# Side-chain replacements in a nanobody designed against a LuxR-family regulator

The target is a LuxR-family regulatory protein from Actinomycetes, or possibly one domain of it.

Target sequence: MHRPAMAGTRQLTPDVPGQRHSHDITTALFSRDELAMLSLFAEGWCVTTIARRLSMSDRTVRRRSRMLCDRLNASSIIQVVAWAARRGLI

Starting nanobody (VHH), numbered sequentially along the chain: EVQLVESGGGLVQPGGSLRLSCAASGFTFDDYAMSWVRQAPGKGLEWIGRIIAIGITYYNPSLKSLVTISRDNSKNTLYLQMNSLRAEDTATYYCARGGYDSDRGQGIWGQGTTVTVSS

Folding the sequences together gives this model.
């Protein structure tokens, strides 16, 4: 059985969401398209395969991954995936 | 209080089909990935698959042809459809909040429902 790898254990988000319902945190952080992309990264797929699955260019996947990393103050998409998986979002 | 309650288990003959349900309460079901896990007598946990809030599913490759996971967000209910059942599918079946079969600190999963596949 597999667990998502945790890359880096640094705080990824402000602490304020921790006092709210998971729905509020999820709604504030990830859209439908973002959840789809994160779940595919969690399966270990590369950018090219994810792009094909989502009918996007490689460039779009890389750009949206960067935006997610910036939003959560993460250094890589793996950190965002790990954070989301630990919270049961993907 | 967060609760997950599985139902639909029972005795079924080899080759048969069965649909399990998992009723969720105490949290915003629509926001979470959900998973199914099973444990055969005397064996470890086996991850069956997960479904994301938006309906995308991922399965254990060895079970993919036998199972289908679905959800009805309006009813806060997760489903597992099983087909072509064999004796080795005899197990207790659990639903869990989250997409992975880890024992994440809280262990947010139900009591399980038992499926017995026997002649």
């Amino acid at each position: 059985m597999h667990r998502p790898a945790m890359a880096g254990t640094r705080q990824l988000t402000p602490d304020v969401p921790g006092q709210r319902h998971s729905h509020d945190i999820t709604t504030a952080l990830f859209s439908r398209d973002e959840l789809a992309m994160l779940s595919l990264f969690a399966e270990g797929w590369c950018v090219t395969t994810i792009a094909r699955r989502l009918s996007m260019s490689d460039r779009t996947v890389r750009r949206r991954s960067r935006m997610l990393c910036d939003r959560l103050n993460a250094s890589s998409i793996i950190q965002v995936v790990a954070w989301a998986a630990r919270r049961g979002l993907i | 209080e967060v609760q997950l309650v599985e139902s639909g288990g029972g005795l079924v003959q080899p080759g048969g089909s069965l649909r399990l349900s998992c009723a969720a309460s105490g949290f915003t079901f629509d926001d979470y990935a959900m998973s199914w896990v099973r444990q055969a007598p005397g064996k470890g946990l086996e991850w069956i698959g997960r479904i994301i809030a938006i309906g995308i599913t991922y399965y254990n490759p060895s079970l993919k042809s036998l199972v289908t996971i679905s959800r009805d967000n309006s009813k806060n209910t997760l489903y597992l459809q099983m087909n072509s059942l064999r004796a080795e599918d005899t197990a207790t079946y659990y639903c869990a909040r989250g997409g992975y079969d880890s024992d994440r600190g809280q262990g947010i999963w139900g009591q399980g429902t038992t499926v017995t596949v026997s002649s």

All structures and binding effects described here are computed, not measured in the laboratory.

## Variant 1

The R50->E/I52->V variant shows greatly reduced predicted binding relative to the starting design, which remains the baseline. In the binder's CDR2, R50 forms a salt bridge with target E43, and I52 rests against target S39 and I90. The variant has no reliable pose, but glutamate would plausibly turn attraction to E43 into repulsion. The effect of the shorter valine cannot be separated.

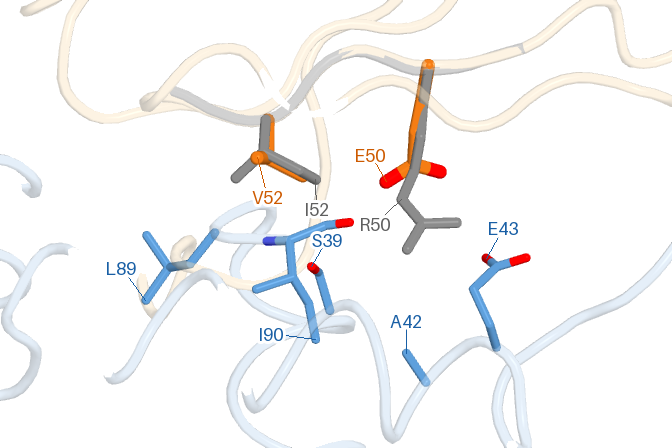
R50->E/I52->V overlaid on the baseline pose, with old side chains gray, new ones orange and target residues, including S39, E43 and I90, blue. These views use one predicted model apiece and draw its polar contacts as dashes; a bond that most other predictions lack is treated as absent in the text.

## Variant 2

When Y58->R/Y100->V is introduced, the modelled complex is much weaker. Binder Y58 in CDR2 lies across target helix residues S39, L40 and E43 and hydrogen-bonds to S39, while Y100 in CDR3 touches target A85. Both replacements remove aromatic rings, so lost packing is a reasonable inference, although the new contacts are unresolved.

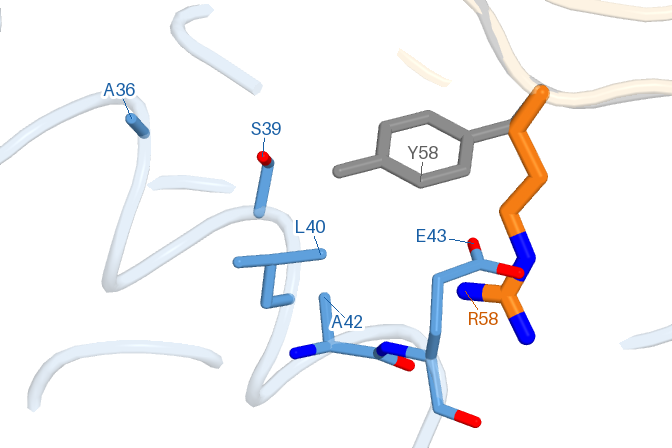
Y58->R overlaid on the baseline pose beside target S39, L40 and E43.

## Variant 3

The Y32->T/Y100->V/D103->M variant is dropped, as it is predicted to bind far worse. Binder Y32 in CDR1 hydrogen-bonds to target S22 and covers target G88. In CDR3, Y100 meets target A85 and D103 has no stable partner. No dependable pose emerges; short, branched threonine and valine may fail to reach the surfaces the tyrosines cover.

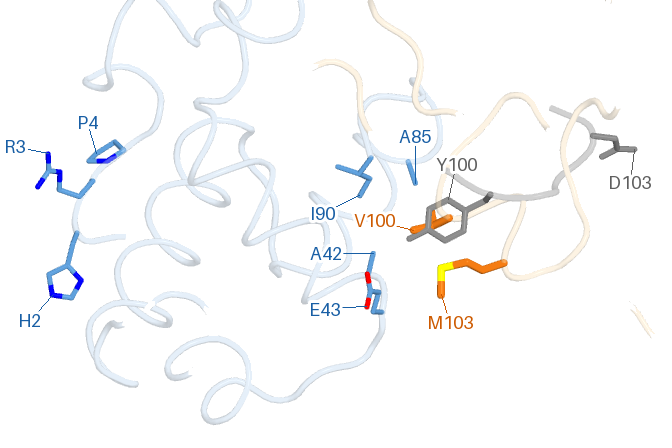
Y100->V/D103->M with target residues including R3, E43, A85 and I90.

## Variant 4

Prediction places I52->L/G99->D/D101->S far below the baseline. Leucine moves the branch point of binder I52, which fits against target S39 and I90. In CDR3, G99 only grazes I90 and D101 makes no lasting contact. The variant cannot be placed with confidence, but aspartate at 99 may bring unwelcome bulk and charge beside the target's nonpolar final side chain.

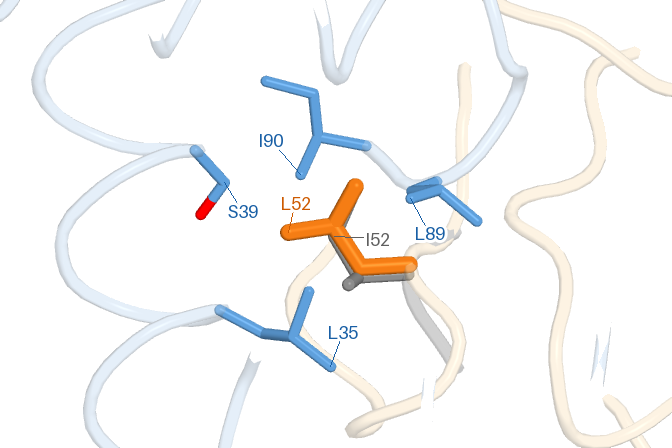
I52->L overlaid on the baseline pose near target L35, S39 and I90.

## Variant 5

The predicted binding outlook for R50->Q/G99->A is strongly negative. Neutral glutamine cannot reproduce the salt bridge from binder R50 to target E43, and alanine adds a methyl group where binder G99 approaches target I90. Either could account for the loss, and no trustworthy structure distinguishes them.

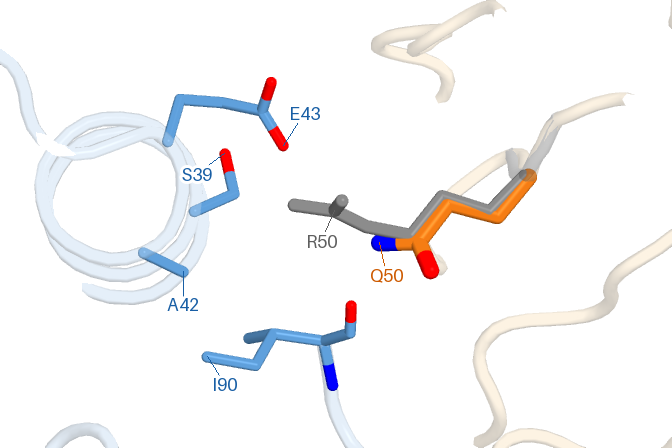
R50->Q overlaid on the baseline pose near target A42 and E43.

## Variant 6

The model suggests that D31->S/Y32->T/A33->P leaves affinity much lower than before. In the baseline CDR1, D31 contacts target H23 and T26, Y32 contacts target S22 and G88, and A33 touches target I90 while forming a backbone hydrogen bond with G88. The variant's pose is uncertain. Proline lacks an amide hydrogen and restricts the backbone, so it may disrupt that bond, while threonine removes aromatic surface.

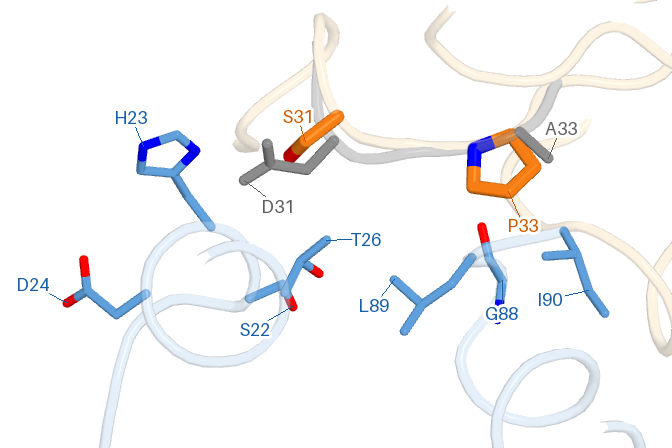
D31->S/A33->P overlaid on the baseline pose near target H23, T26, G88 and I90.

## Variant 7

The T28->S/A33->V variant shows sharply reduced binding in the prediction. Serine removes a methyl group from binder T28, a CDR1 residue touching target H23. Valine enlarges binder A33 where it sits close to target G88 and I90. Crowding of this backbone pairing is plausible, though no reliable pose confirms it.

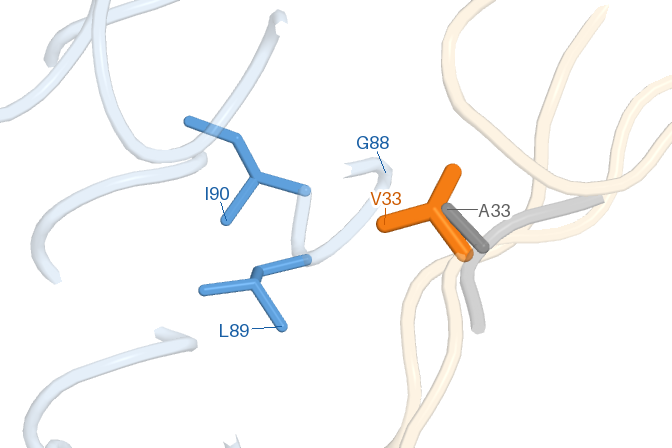
A33->V with target G88, L89 and I90.

## Variant 8

When D31->R/Y58->F is introduced, the predicted complex is about as tight as before, and the baseline is kept. The pose shifts: binder residue 31 exchanges target H23 and T26 for T27, and binder Y100 gains target I90. Binder F58 loses the hydrogen bond to target S39 but still covers S39, L40 and E43. This suggests that the ring matters more than its hydroxyl, although opposing effects could cancel.

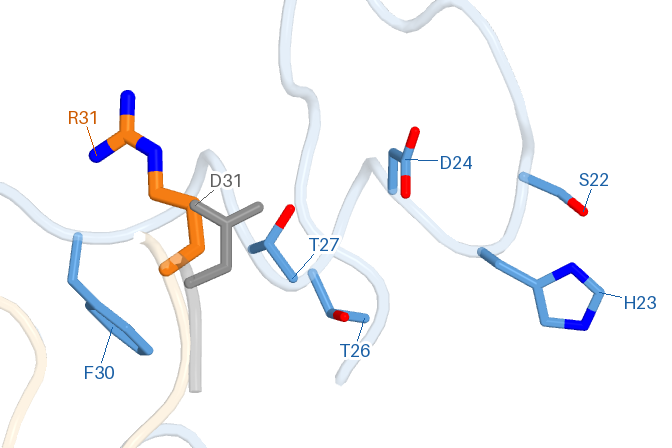
D31->R with target H23, T26, T27 and F30.

## Variant 9

The G99->D/S102->F variant is discarded, with far poorer computed binding. Both positions lie in the binder's CDR3, where G99 brushes target I90 and S102 has no persistent contact. No convincing pose results. The outcome again fits a need for glycine at 99, but a bulky phenylalanine could also disturb the loop.

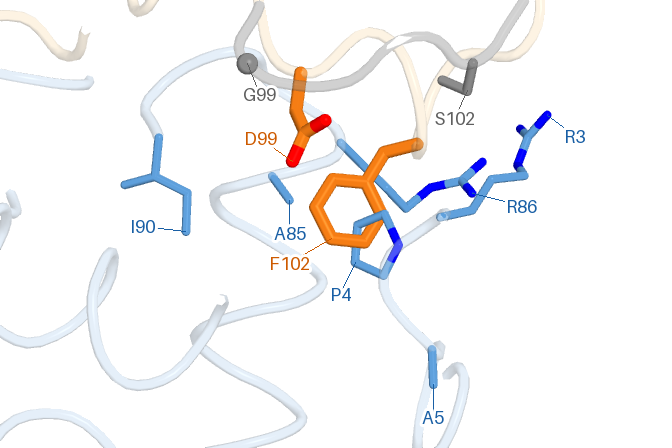
G99->D/S102->F overlaid on the baseline pose near target A85, R86 and I90.

## Variant 10

Computed ranking puts D31->T/A33->Q well below the baseline, a large loss. Threonine removes the charge of binder D31 beside target H23 and T26. Glutamine puts a long polar chain where binder A33 fits against target G88 and I90. The new contacts are undetermined, but limited room at 33 would also fit the proline and valine results.

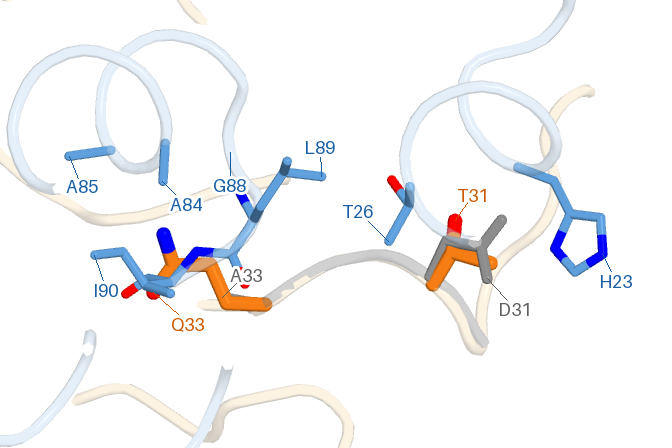
D31->T/A33->Q overlaid on the baseline pose near target H23, T26, G88 and I90.

## Variant 11

For Y58->L/R104->Q, the modelled binding outlook is very unfavorable. Binder R104 in CDR3 has no steady partner, whereas binder Y58 spans target S39, L40 and E43. Leucine may cover this helix face less well than a flat ring. Without a dependable pose, an indirect effect of glutamine on CDR3 remains possible.

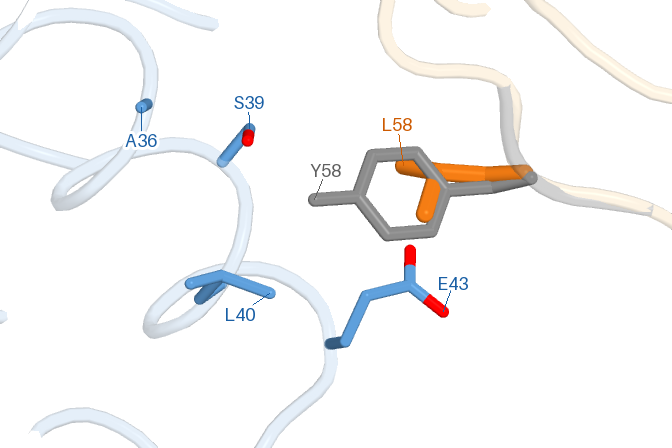
Y58->L overlaid on the baseline pose beside target S39, L40 and E43.

## Variant 12

The model suggests that D31->Y/Y58->K/D101->S leaves affinity lower than before. In a shifted pose, binder Y31 meets target T27 and L35 instead of H23 and T26, and binder Y32 gains target L89. Binder K58 retains target E43 but gives up S39 and L40, and binder I56 leaves target A36. Position 101 stays without a stable contact. Lost helix packing probably outweighs any benefit in CDR1, even though lysine's charge complements E43.

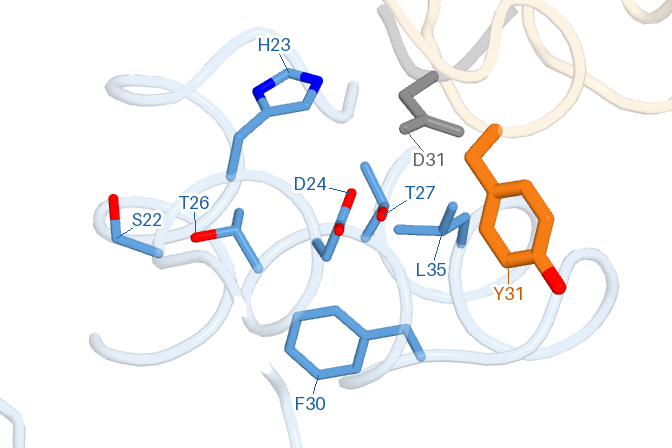
D31->Y with target H23, T26, T27 and L35.

## Variant 13

The A33->N/R50->V/I54->D variant shows much weaker predicted binding. It enlarges binder A33 beside target G88 and I90, removes the arginine that pairs with target E43, and puts a charge where I54 in CDR2 leans on target R32 and A36. Each change could be costly, and the unresolved pose cannot apportion the loss.

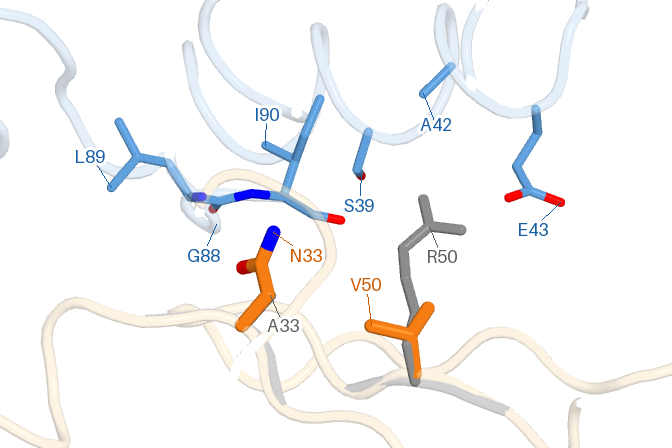
A33->N/R50->V overlaid on the baseline pose near target E43, G88 and I90.

## Variant 14

When Y32->L/S102->D is introduced, the complex is predicted to be weaker, so the starting design is still the baseline. Leucine cannot make the side-chain hydrogen bonds available to binder Y32, which bonds to target S22, and may lie less flat over target G88. Binder S102 has no regular contact to lose. The variant's placement is unreliable, leaving this explanation tentative.

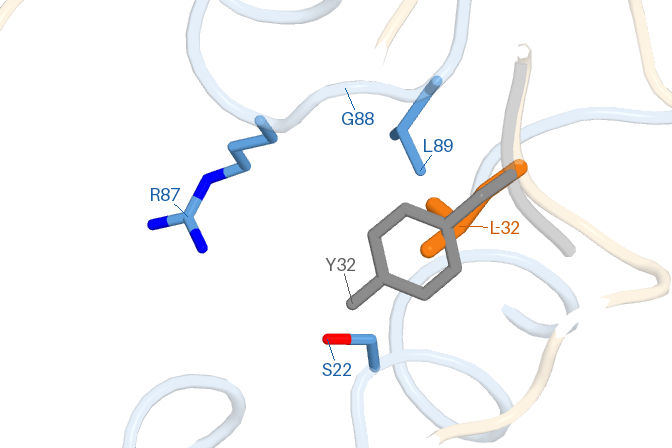
Y32->L overlaid on the baseline pose near target S22, G88 and L89.

## Variant 15

The D31->Y/Y58->F/D101->S variant is kept: it is predicted to bind better, and all three replacements enter the baseline. The pose shifts, and binder Y31 trades target H23 and T26 for T27, L35 and L89, adding a hydrogen bond to the backbone of target F30. Tyrosine appears to suit this mix of nonpolar side chains and exposed backbone. Binder F58 preserves the helix packing without the bond to target S39, while S101 remains unengaged.

Elsewhere, binder Y32, I52 and Y100 gain target L89, A36 and I90, respectively, and binder I56 loses A36. Variant 12 differs only at 58, which isolates an advantage of phenylalanine over lysine.

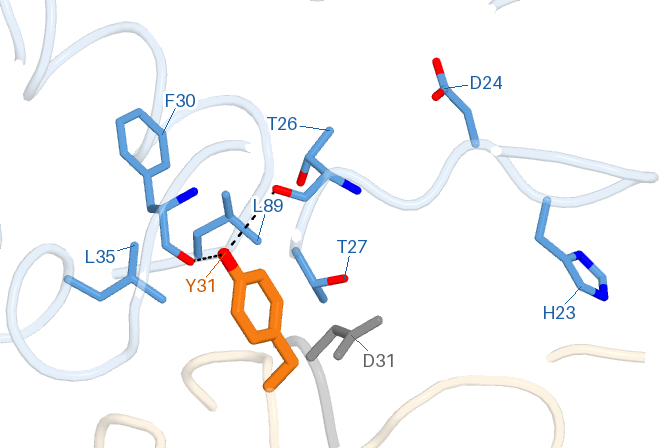
D31->Y with target T27, F30, L35 and L89.

## Variant 16

Prediction places Y31->F/Y32->L/F58->Y far below the new baseline. Phenylalanine at binder position 31 lacks the hydroxyl that probably bonds to the backbone of target F30, and leucine at 32 removes the ring lying on target G88 and L89. Tyrosine at 58 restores a residue that fits the helix in the starting design. The CDR1 changes are therefore likelier causes, though no firm pose supports this.

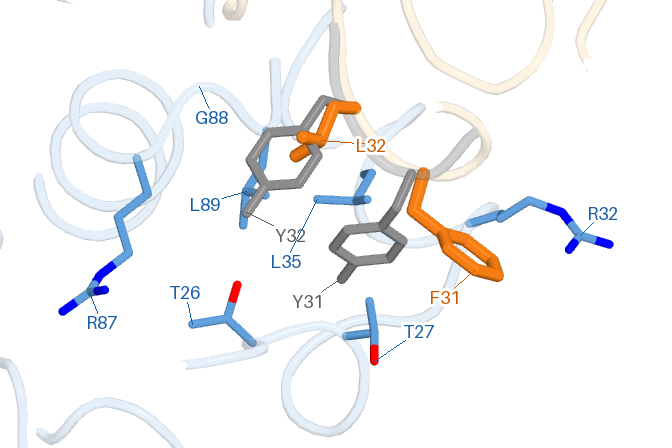
Y31->F/Y32->L overlaid on the baseline pose near target T27, L35, G88 and L89.

## Variant 17

The predicted binding outlook for I52->V/G55->D is strongly positive, and both CDR2 replacements are carried forward. Binder V52 keeps target S39 and I90 but releases A36. Binder A53 now reaches target R32 and L35, and binder Y31 gains packing against target F30. Residue 55 has no steady contact before or after.

The smaller valine may let the loops settle closer, or aspartate may reshape CDR2; the contacts alone do not explain so large a gain. Valine's presence here suggests that R50->E is the main liability in variant 1.

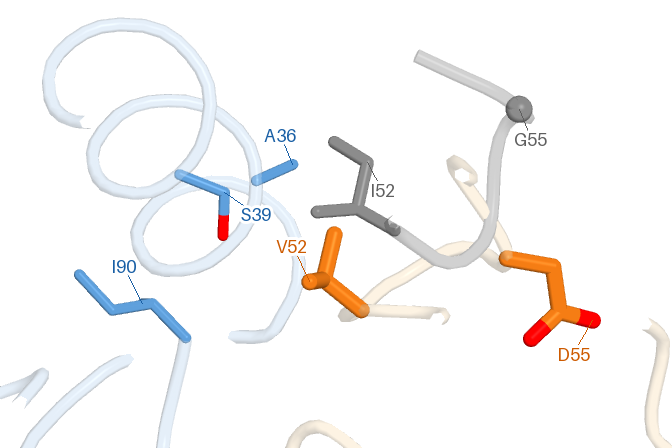
I52->V/G55->D with target A36, S39 and I90.

## Variant 18

The model suggests that D30->S/V52->I leaves affinity far lower than before. Binder D30 in CDR1 forms a salt bridge with target R32, which serine merely touches. Binder I52 keeps target S39 but contacts L40 instead of I90. Binder Y31 loses its hydrogen bonds to the backbone of target T26 and F30, along with its packing against F30.

New contacts from binder Y31 to target S31, binder F58 to target W45, and binder A53 to target R32 (a backbone hydrogen bond) apparently do not compensate. Both the lost charge and the added bulk may contribute.

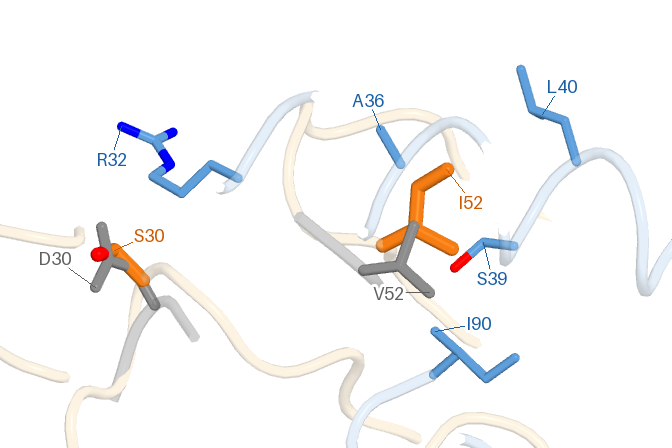
D30->S/V52->I with target R32, S39, L40 and I90.

## Variant 19

The R50->W/I54->S/G99->F variant shows severely reduced computed binding and is not retained. Tryptophan cannot form the salt bridge to target E43, and serine offers less surface than binder I54 to target R32 and A36. Binder G99 now makes a backbone hydrogen bond with target I90, a close approach that phenylalanine could obstruct. These remain inferences, since the variant has no credible pose.

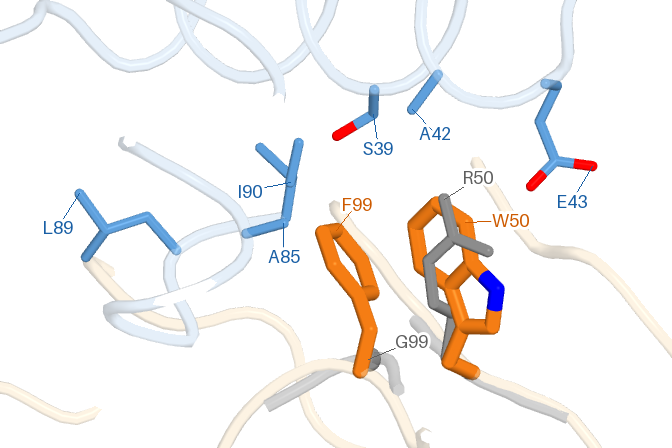
R50->W/G99->F overlaid on the baseline pose near target E43, A85 and I90.

## Final design and predicted preferences

Variant 17 is the best design overall, with far better predicted binding than the start. It carries D31->Y/I52->V/G55->D/Y58->F/D101->S, and its interface is modelled with confidence.

Final sequence: EVQLVESGGGLVQPGGSLRLSCAASGFTFDYYAMSWVRQAPGKGLEWIGRIVAIDITFYNPSLKSLVTISRDNSKNTLYLQMNSLRAEDTATYYCARGGYSSDRGQGIWGQGTTVTVSS

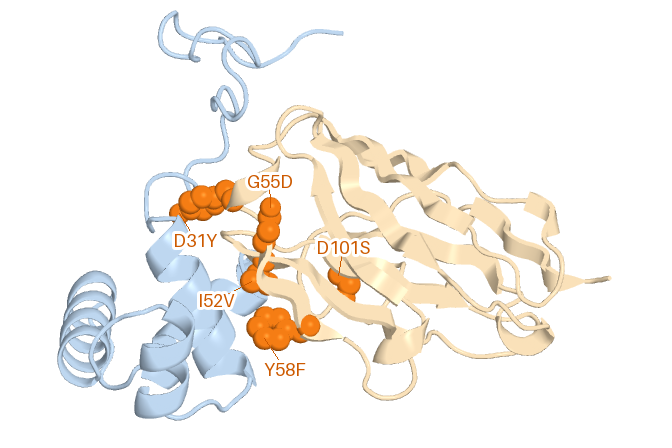
The final complex, with the target pale blue, the binder pale orange and side chains that differ from the start as orange spheres.

The predictions favor a binder that holds the target's C-terminal loop backbone to backbone, through small residues: A33 bonds to target G88, and G99 to target I90. Aromatic rings flank this pairing. Binder Y32 covers target G88 and L89 and hydrogen-bonds to target D24, while binder Y100 covers target A85 and I90. At binder position 31 they favor tyrosine, which bonds to the backbone of target T26, T27 and F30 and also packs against target R32, L35 and L89.

Along the target helix, they favor complementary charges, with binder D30 opposite target R32 and binder R50 opposite target E43. Compact nonpolar binder residues V52, A53 and I54 cover the stretch from target R32 to S39, and a ring at binder position 58 covers target S39, L40 and E43. Binder D55 and S101 have no established contact role.

The predictions disfavor enlarging binder positions 33 or 99, removing either salt bridge, making 54 polar, or replacing the rings at 32, 58 or 100 with nonaromatic side chains. Because the replacements are made in combination, most of these preferences are inferred from patterns across variants rather than isolated effects.